User: The target is the B12-binding domain of monomethylamine corrinoid protein 1 from Methanosarcina acetivorans.

Target sequence: TGLAITFVAEGDIHDIGHRLVTTMLGANGFDILDLGTDVLNETVVEEAAKHKGEKVLLVGSALMTTSMLGQKDLMDRLREENLRDSVKCMFGGAPVSSKWIDEIGADATAENAAEAAKVALNIMK

Starting antibody Fv, with each chain numbered sequentially: VH: QVQLVQSGAEVKKPGASVKVSCKASGYTFTNSLINWMRQAPGQGLEWMGWINPKDGETTYADKFQGRVTFTLDTSISTAYMELSRLRSDDTAVYYCARGFSLGPNPIINKWGQGTLVTVSS VL: DVVMTQSPLSLPVTLGQPASISCRSSQSLVDSEGDSLLHWYLQKPGQSPQLLIYLALYRLWGVPDRFSGSGSGTDFTLKISRVEAEDVGVYYCMQSLQDPHTFGQGTKLEIK

Computed backbone of the complex, before any changes:
């Protein structure tokens, strides 16, 4: 399965869906590094860099449109640091759509925690 | 792939102690709890407690408090369960298992193969 | 201790037919987040238990979709829509809300 690095976007302190997704990933065999809420993109990039060469999934959630926009910034930073190909990126939250995922060049989204766990397992195959 | 491999079967006399090992692989040992359960022949499952490899914190079911000790060797990703003052009704298969949770209530999602401990005079 | 009561304790089933197992707890299993800390395991003959359903409702990835869990609070059900030969074994419910964590007595499913 691999290492799932889970977080809620900068500027967002809502963690209800985040905790359930993290729990489901852990129950399904993922190794978990939970960064919590209000997480800076810089922090996520640093953690991804520490685990280069491992199977890494970044799992980010946002409940507000303003915090969702930081997902593009995160993808841009990963590309700038030559880390984009080192990780799989999955983003969720109420404002996040498949069109948004395609636009920012991420790997996947899901509508709820149970679907997120299934999608995560599929893309980490 | 998460894997938990336990030490082999043991035969003990009443009053002795037994120490069962549980070697974990396929995940970061300090990121999940190690739970211990047992199952007497032909009987149901019984939870004995857990140990957190991150800090060594333990929880023991009251029934075993004072007789069971959970320990770790994190350098080889191994957990141990020692049960003392053995009685014939301690004859059982003992299991270790990985439990994941963000809090104290783990979901036990992968079990070792089990270790038969037979206590007889 | 939270007492977990399963019924039936013995469940002979014809291949291809549905099966249903009940688990009742002596107190609510709902945690502060609203999840029921109730999990279902199958122990096939000669094997270690394997997790099927966690948090009452969610099927572990890789478990066939003929298995489903339902219930909340104190009354829980595991259903198998069409029993197959590989489903033979003992099914246990387990609560993880209160120490000590406790299991039901087990339900032995057999093909008749």
């Amino acid at each position: 399965t691999g290492l799932a690095i889970t977080f809620v976007a900068e500027g967002d302190i809502h963690d209800i869906g985040h905790r359930l997704v993290t729990t489901m990933l852990g129950a399904n065999g993922f190794d978990i590094l939970d960064l919590g809420t209000d997480v800076l993109n810089e922090t996520v990039v640093e953690e991804a860099a520490k685990h280069k060469g491992e199977k890494v999934l970044l799992v980010g959630s946002a409940l507000m449109t303003t915090s969702m926009l930081g997902q593009k910034d995160l993808m841009d930073r990963l590309r700038e640091e030559n880390l984009r190909d080192s990780v799989k990126c999955m983003f969720g939250g109420a404002p996040v759509s498949s069109k948004w995922i395609d636009e920012i060049g991420a790997d996947a989204t899901a509508e709820n925690a149970a679907e997120a766990a299934k999608v995560a397992l599929n893309i980490m195959k | 792939q998460v894997q938990l491999v336990q030490s082999g079967a043991e035969v003990k006399k009443p009053g002795a102690s037994v120490k069962v090992s549980c070697k974990a692989s396929g995940y970061t040992f300090t990121n999940s709890l190690i739970n211990w359960m047992r199952q007497a022949p032909g009987q149901g499952l019984e939870w004995m407690g857990w140990i957190n490899p991150k800090d060594g914190e333990t929880t023991y079911a009251d029934k075993f408090q004072g007789r069971v000790t959970f320990t770790l060797d994190t350098s080889i990703s191994t957990a141990y369960m020692e049960l003392s003052r053995l009685r014939s009704d301690d004859t059982a298969v003992y299991y270790c298992a990985r439990g994941f949770s963000l809090g104290p209530n783990p979901i036990i999602n992968k079990w070792g193969q089990g270790t038969l401990v037979t206590v007889s005079s | 201790d939270v007492v977990m009561t399963q019924s039936p304790l013995s469940l002979p089933v014809t291949l291809g037919q549905p099966a249903s197992i009940s688990c009742r707890s002596s107190q609510s299993l709902v945690d502060s987040e609203g999840d029921s800390l109730l999990h279902w395991y199958l122990q096939k003959p000669g094997q270690s238990p394997q997790l099927l359903i966690y948090l009452a409702l969610y099927r572990l990835w890789g478990v066939p979709d003929r298995f489903s869990g339902s219930g909340s609070g104190t009354d829980f059900t595991l259903k198998i829509s069409r029993v197959e030969a590989e489903d033979v074994g003992v099914y246990y419910c387990m609560q993880s809300l209160q120490d000590p964590h406790t299991f039901g007595q087990g339900t032995k499913l057999e093909i008749k």

Expert: All structures and binding effects described here are model predictions, not experimental findings.

User: What happens with leucine in place of heavy Asn31, glutamine in place of heavy Leu102 and serine in place of light Trp61?

Expert: Asn31 hydrogen-bonds to target Asp31, Leu102 rests on target Arg19, Thr22 and Asp34, and Trp61 covers target Lys118 and Leu121, its backbone bonding to Asn28. The modelled interface deteriorates sharply. Leu31 lies against target Asp31, Gln102 only grazes the target, and Ser61 keeps just the backbone bond. Lost packing may outweigh new salt bridges elsewhere.

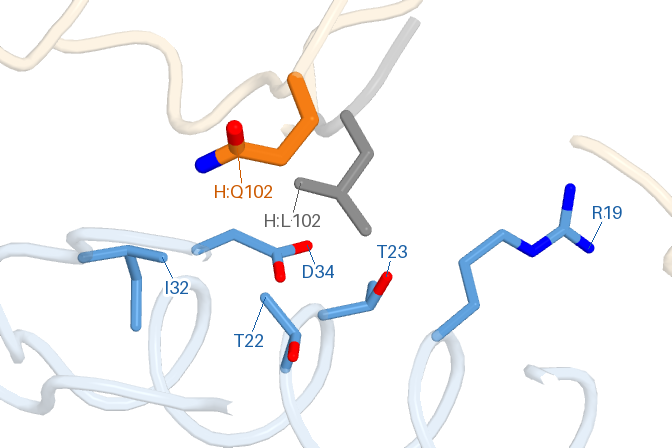
Glutamine in place of heavy Leu102 (old side chain gray, new orange), with target Arg19, Thr22 and Asp34 in blue. These views use one predicted model apiece and draw its polar contacts as dashes; the text goes by what most predictions agree on, which may be fewer bonds.

User: What about lysine, alanine, proline and histidine in place of heavy Thr28, Leu33, Leu102 and Asn109, respectively?

Expert: Thr28 hydrogen-bonds to target Asp31, and Asn109 to the backbone of target Gly26 and Ala27. Leu102 meets target Arg19, while Leu33 has no steady contact. This mutant is a far poorer predicted binder. It has no reliable placement, and no swap can be singled out.

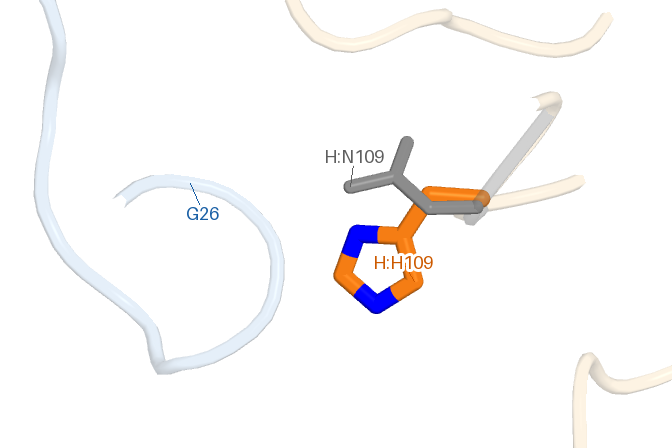
Histidine in place of heavy Asn109, superimposed, with target Gly26.

User: And leucine and tyrosine in place of heavy Arg98 and Phe100, with lysine and tyrosine in place of light Tyr54 and Trp61?

Expert: Arg98 bonds to the target backbone, Phe100 and Tyr54 cover the target helix from Thr22 to Asn28, and Trp61 reaches target Leu121. The calculation strongly disfavors the set. Docking becomes uncertain, perhaps because several central contacts change together.

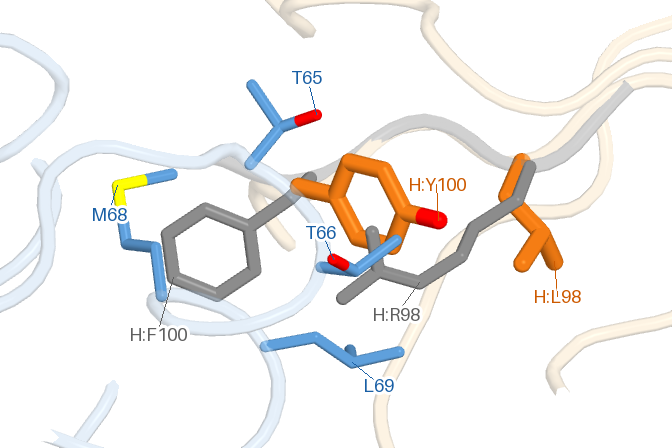
Leucine and tyrosine in place of heavy Arg98 and Phe100, superimposed, with target Thr65, Thr66, Met68 and Leu69.

User: How about phenylalanine, histidine and glutamate in place of light Tyr54, Leu60 and Trp61?

Expert: All three original residues touch target Asn28. The predicted loss is large, with no dependable pose. Phenylalanine lacks tyrosine's hydrogen-bonding hydroxyl, which may contribute.

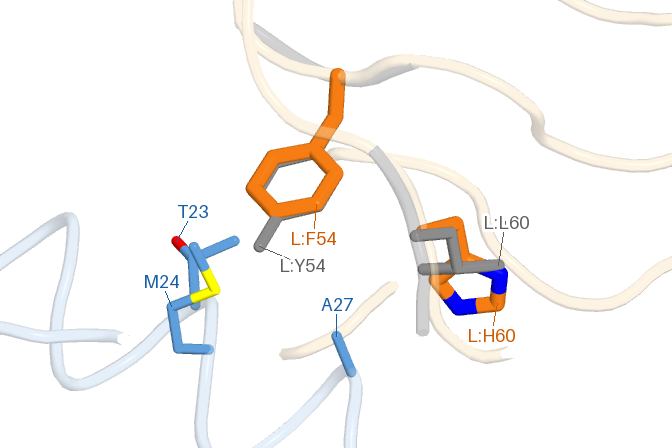
Phenylalanine and histidine in place of light Tyr54 and Leu60, superimposed, with target Thr23, Met24 and Ala27.

User: What does proline in place of heavy Leu102 do alone?

Expert: The leucine lies across target Arg19, Thr22 and Asp34. The swap is computed to be very unfavorable, leaving the complex poorly defined. Proline's constrained backbone may reshape heavy CDR3.

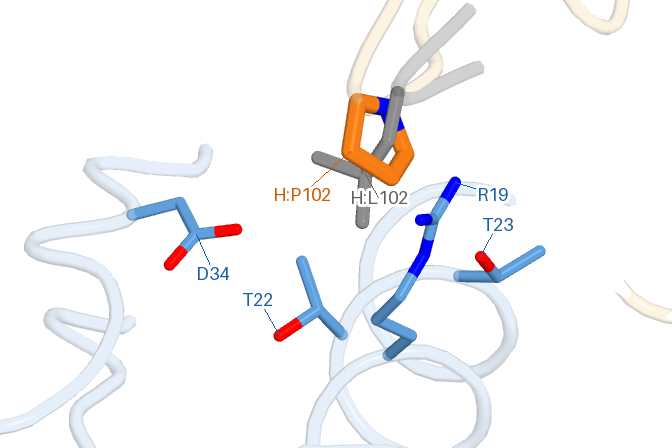
Proline in place of heavy Leu102, with target Arg19, Thr22 and Asp34.

User: Suppose that proline comes with serine in place of heavy Gly99 and aspartate in place of light Leu60?

Expert: Gly99 has no steady contact, and Leu60 leans on target Asn28. Predicted binding is about level with the start. The antibody sits differently, with Pro102 disengaged and Asp60 brushing target Lys88, so this says little about the original site.

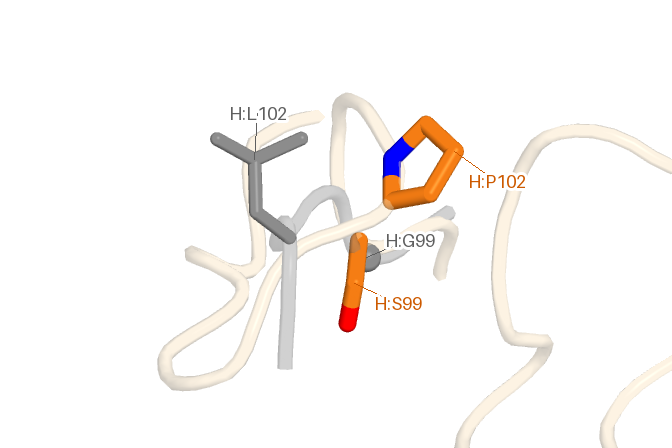
Proline and serine in place of heavy Leu102 and Gly99, superimposed.

User: What about leucine in place of heavy Asn109?

Expert: The asparagine bonds to the backbone of target Gly26 and Ala27. The modelled interface deteriorates greatly, and no clear pose emerges. Leucine's side chain cannot hydrogen-bond, a likely cause.

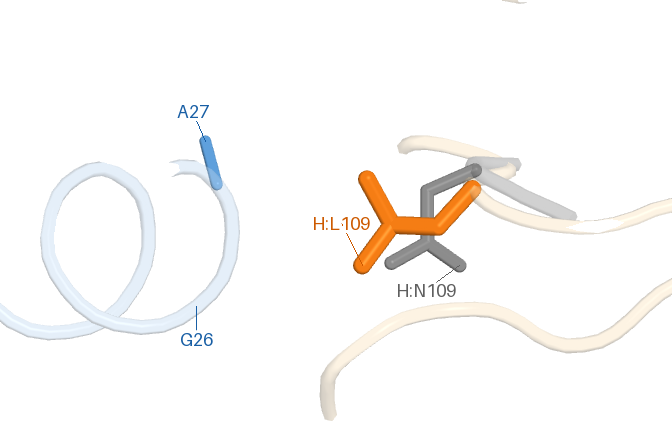
Leucine in place of heavy Asn109, superimposed, with target Gly26 and Ala27.

User: And asparagine in place of light Leu60?

Expert: Leu60 rests against target Asn28. The mutant is a much poorer predicted binder, of uncertain placement. The original pose seems to need nonpolar packing here, even beside a polar target residue.

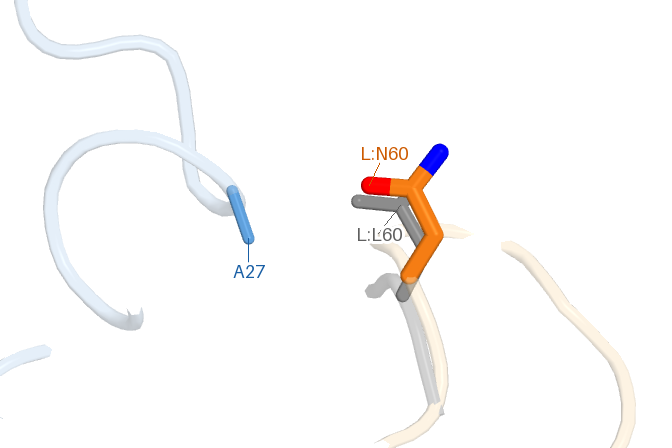
Asparagine in place of light Leu60, superimposed, with target Ala27.

User: What if that asparagine joins proline in place of heavy Leu102 and glycine in place of heavy Pro106?

Expert: Both leucines touch the target helix, whereas Pro106 has no steady contact. The combination is heavily disfavored by the calculation and finds no settled pose. Glycine evidently fails to rescue two individually unfavorable swaps.

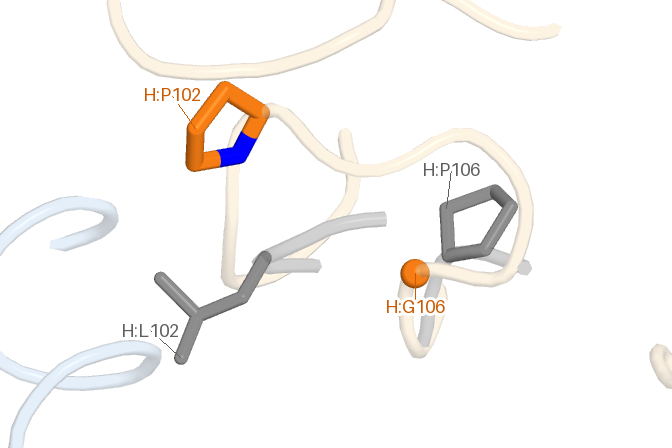
Proline and glycine in place of heavy Leu102 and Pro106, superimposed.

User: How do serine, leucine and asparagine in place of heavy Asn52, Asp55 and Leu102 fare, with glutamine in place of light Arg59?

Expert: Only Leu102 steadily touches the target. There is a large predicted loss, so the start remains the current lead. Asn102 hydrogen-bonds to target Asp34 but gives up leucine's packing, possibly a poor trade, though the other swaps may matter.

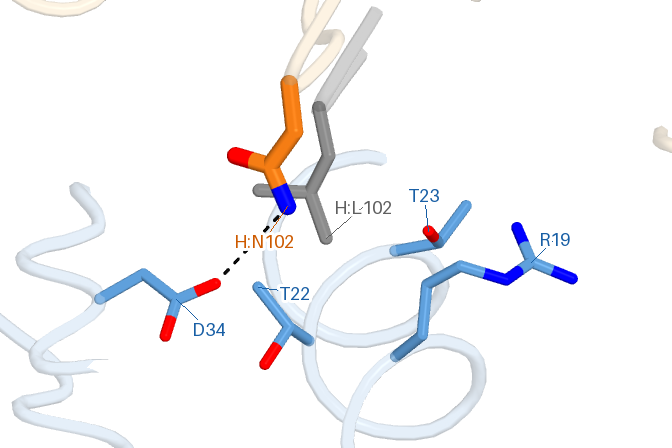
Asparagine in place of heavy Leu102, with target Arg19, Thr22 and Asp34.

User: What about leucine and valine in place of heavy Asn31 and Leu33, with tryptophan and serine in place of light Leu37 and Trp61?

Expert: Asn31 bonds to target Asp31, Trp61 covers target Lys118 and Leu121, and neither original leucine makes steady contact. The modelled interface improves, and this becomes the current lead. Leu31 rests on target Asp31, Trp37 skims target Arg19 and Thr23, and Ser61 retains the backbone bond to target Asn28. Leu31 and Ser61 also appear in the unfavorable first mutant, so context seems to matter.

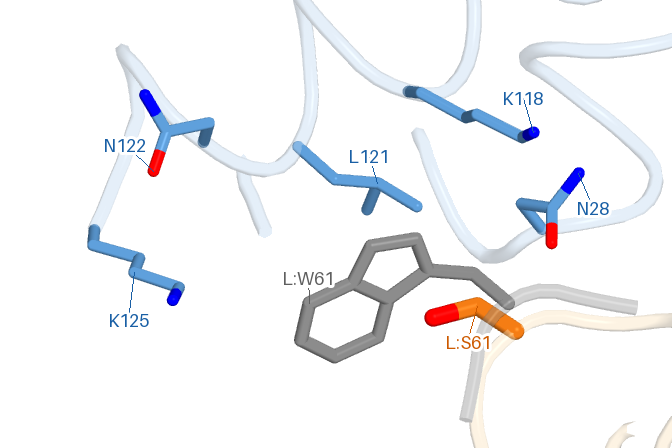
Serine in place of light Trp61, with target Asn28, Lys118 and Leu121.

User: On that lead, what about glutamine in place of both heavy Leu102 and light Arg59, plus histidine in place of light Gln98?

Expert: Only Leu102 has steady contacts, with target Arg19, Thr22 and Asp34. The result is a predicted gain, and all three swaps carry forward. Gln102 hydrogen-bonds to target Arg19 and Thr23, while heavy Arg98 shifts a backbone bond from target Phe30 to Gly29. The amide plausibly suits this polar patch, but it is not tested alone and lacks these bonds in the first mutant.

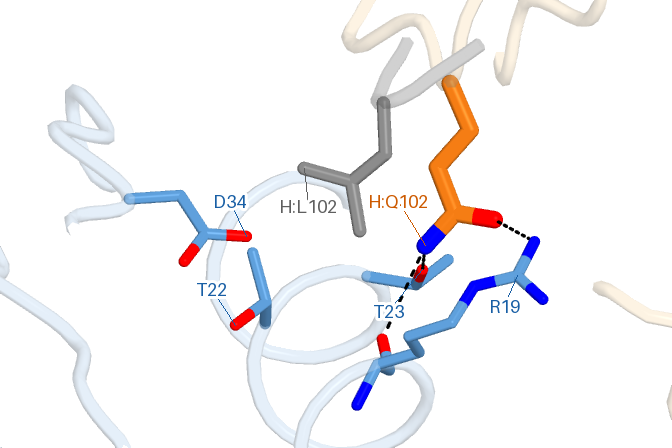
Glutamine in place of heavy Leu102, with target Arg19 and Thr23.

User: And glycine and isoleucine in place of heavy Gln102 and Pro106, with arginine and tryptophan in place of light Gln59 and Ser61?

Expert: Gln102 bonds to target Arg19 and Thr23, and Ser61 to target Asn28; the others lack steady contacts. Predicted binding hardly changes, and the lead stands. Gly102 loses the hydrogen bonds while Trp61 regains target Lys118 and Leu121, effects that may cancel.

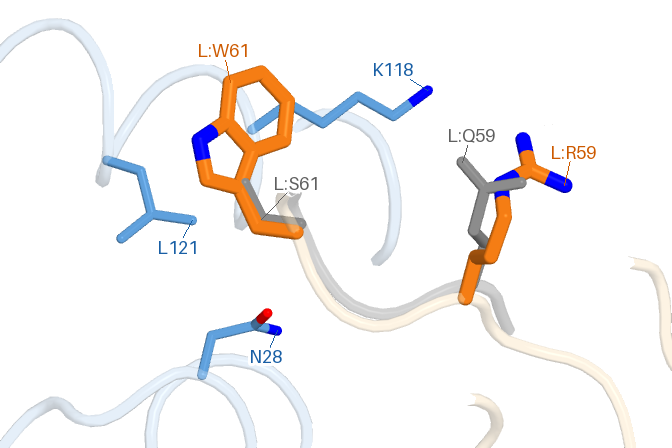
Arginine and tryptophan in place of light Gln59 and Ser61, with target Asn28, Lys118 and Leu121.

User: What does serine in place of heavy Asn52 do alone?

Expert: Asn52 has no lasting target contact. The swap is computed to be neutral and is not kept. Serine makes no contact either, and heavy Gln102 loses its bond to the target Arg19 backbone at no apparent cost.

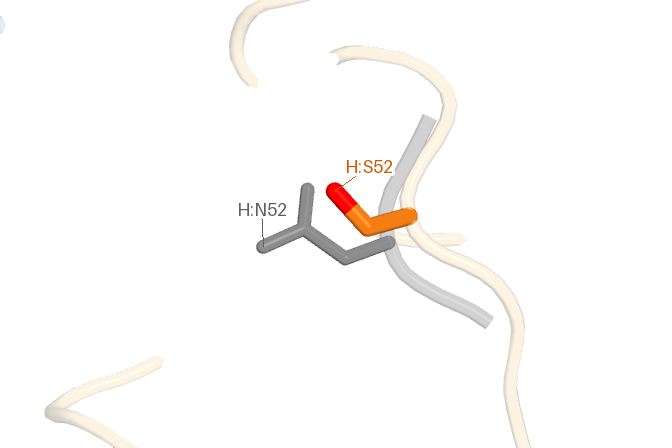
Serine in place of heavy Asn52.

User: How about serine and proline in place of heavy Gly99 and Ile107, with aspartate in place of light Leu60?

Expert: Ile107 and Leu60 cover target Ala27 and Asn28, respectively; Gly99 has no steady partner. The modelled interface deteriorates severely. No trustworthy pose remains, perhaps because two nonpolar contacts with the helix are disturbed.

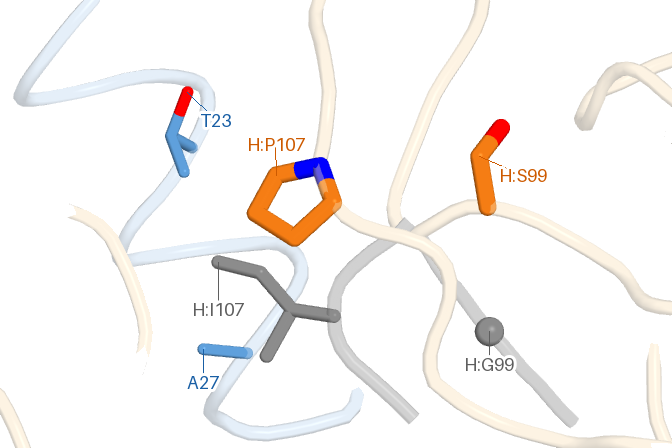
Serine and proline in place of heavy Gly99 and Ile107, with target Thr23 and Ala27.

User: And tyrosine in place of heavy Gln102?

Expert: The glutamine bonds to target Arg19 and Thr23. The calculation shows no real preference, so glutamine stays. Tyrosine lies on target Arg19 and Thr22 and hydrogen-bonds to Asp34, apparently an even exchange.

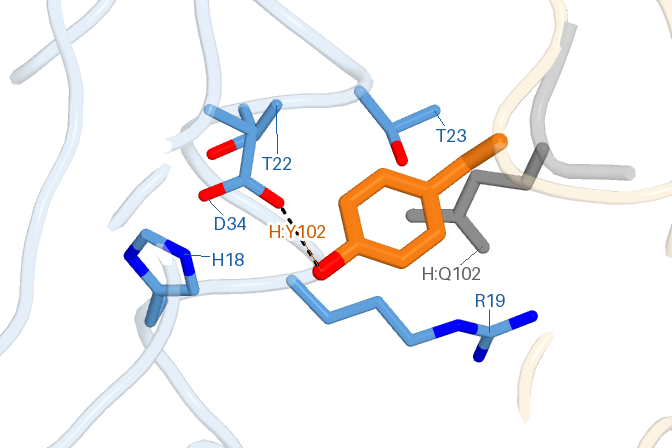
Tyrosine in place of heavy Gln102, with target Arg19, Thr22 and Asp34.

User: What about valine in place of heavy Pro106?

Expert: The proline makes no steady contact. This mutant is a slightly better predicted binder and becomes the current lead. Valine also stays off the target, while heavy Gln102 trades its bond to the target Arg19 backbone for packing against that residue. The contacts do not clearly explain the gain.

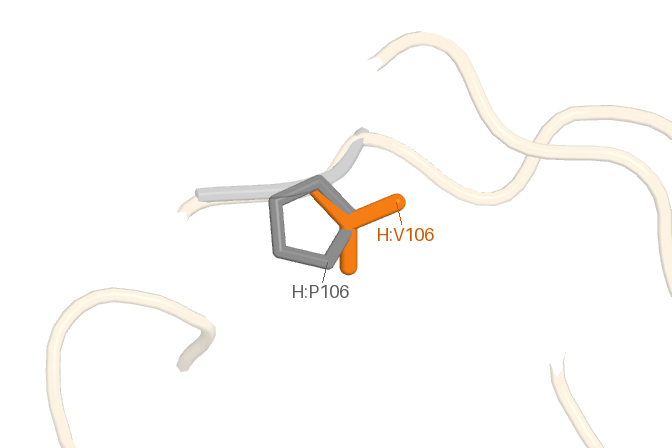
Valine in place of heavy Pro106.

User: What happens with asparagine, serine and lysine in place of heavy Leu31, Gly99 and Gln102, plus aspartate in place of light Leu60?

Expert: Leu31 touches target Asp31, Gln102 target Arg19 and Thr23, and Leu60 target Asn28; Gly99 is unengaged. The set is computed to be highly unfavorable, with docking unresolved. Lysine may repel target Arg19, and aspartate may spoil the packing at position 60.

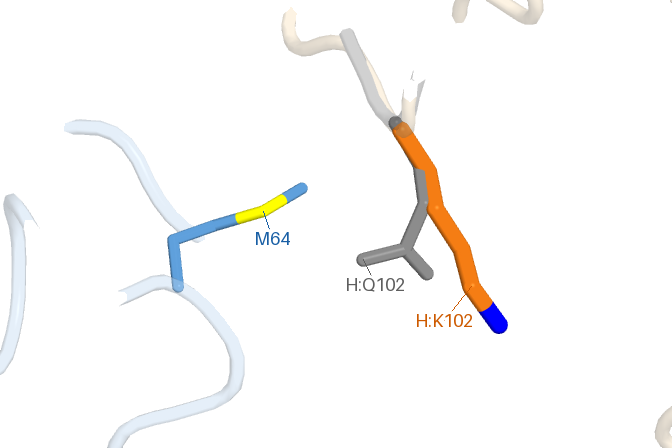
Lysine in place of heavy Gln102, superimposed, with target Met64.

User: And asparagine in place of both heavy Leu31 and light Asp35, with leucine in place of heavy Ile108?

Expert: Leu31 meets target Asp31, Asp35 forms a salt bridge with target Arg19, and Ile108 has no steady contact. The predicted loss is large. Both asparagines only brush the target, and heavy Arg98 loses its contacts with target Gly29 and its salt bridge to target Asp31. The lost charge pairing is a plausible cause.

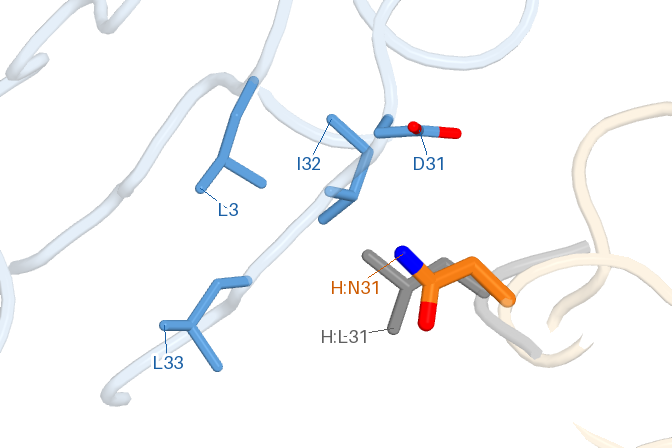
Asparagine in place of heavy Leu31, with target Asp31, Ile32 and Leu33.

User: Which design is best overall?

Expert: The lead carrying heavy Leu31, Val33, Gln102 and Val106 with light Trp37, Gln59, Ser61 and His98. It is a far better predicted binder than the start, with a confidently modelled interface.

Its sequence: VH: QVQLVQSGAEVKKPGASVKVSCKASGYTFTLSVINWMRQAPGQGLEWMGWINPKDGETTYADKFQGRVTFTLDTSISTAYMELSRLRSDDTAVYYCARGFSQGPNVIINKWGQGTLVTVSS VL: DVVMTQSPLSLPVTLGQPASISCRSSQSLVDSEGDSWLHWYLQKPGQSPQLLIYLALYQLSGVPDRFSGSGSGTDFTLKISRVEAEDVGVYYCMQSLHDPHTFGQGTKLEIK

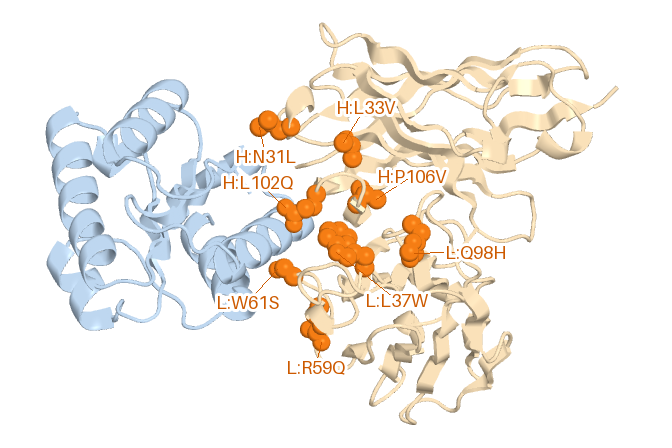
The final complex, target pale blue and binder pale orange, with side chains that differ from the start as orange spheres.

User: What does this target want from a binder?

Expert: The predictions favor covering the target helix from Arg19 to Asn28 with aromatics at heavy 100 and light 54 and 58, and aliphatic side chains at heavy 107 and light 60. Heavy Asn109 adds hydrogen bonds to the helix backbone.

They also favor complementary charges: light Asp31 and Asp35 against target Arg19, and heavy Arg98 against target Asp31, which heavy Thr28 and Leu31 also touch. Heavy 102 accepts glutamine or tyrosine, and light 61 keeps its backbone bond as serine or tryptophan.

In this pose, single swaps argue most directly against leucine at heavy 109, asparagine at light 60 and proline at heavy 102. Combined swaps suggest, less firmly, avoiding lysine near target Arg19 and any loss of the salt bridges.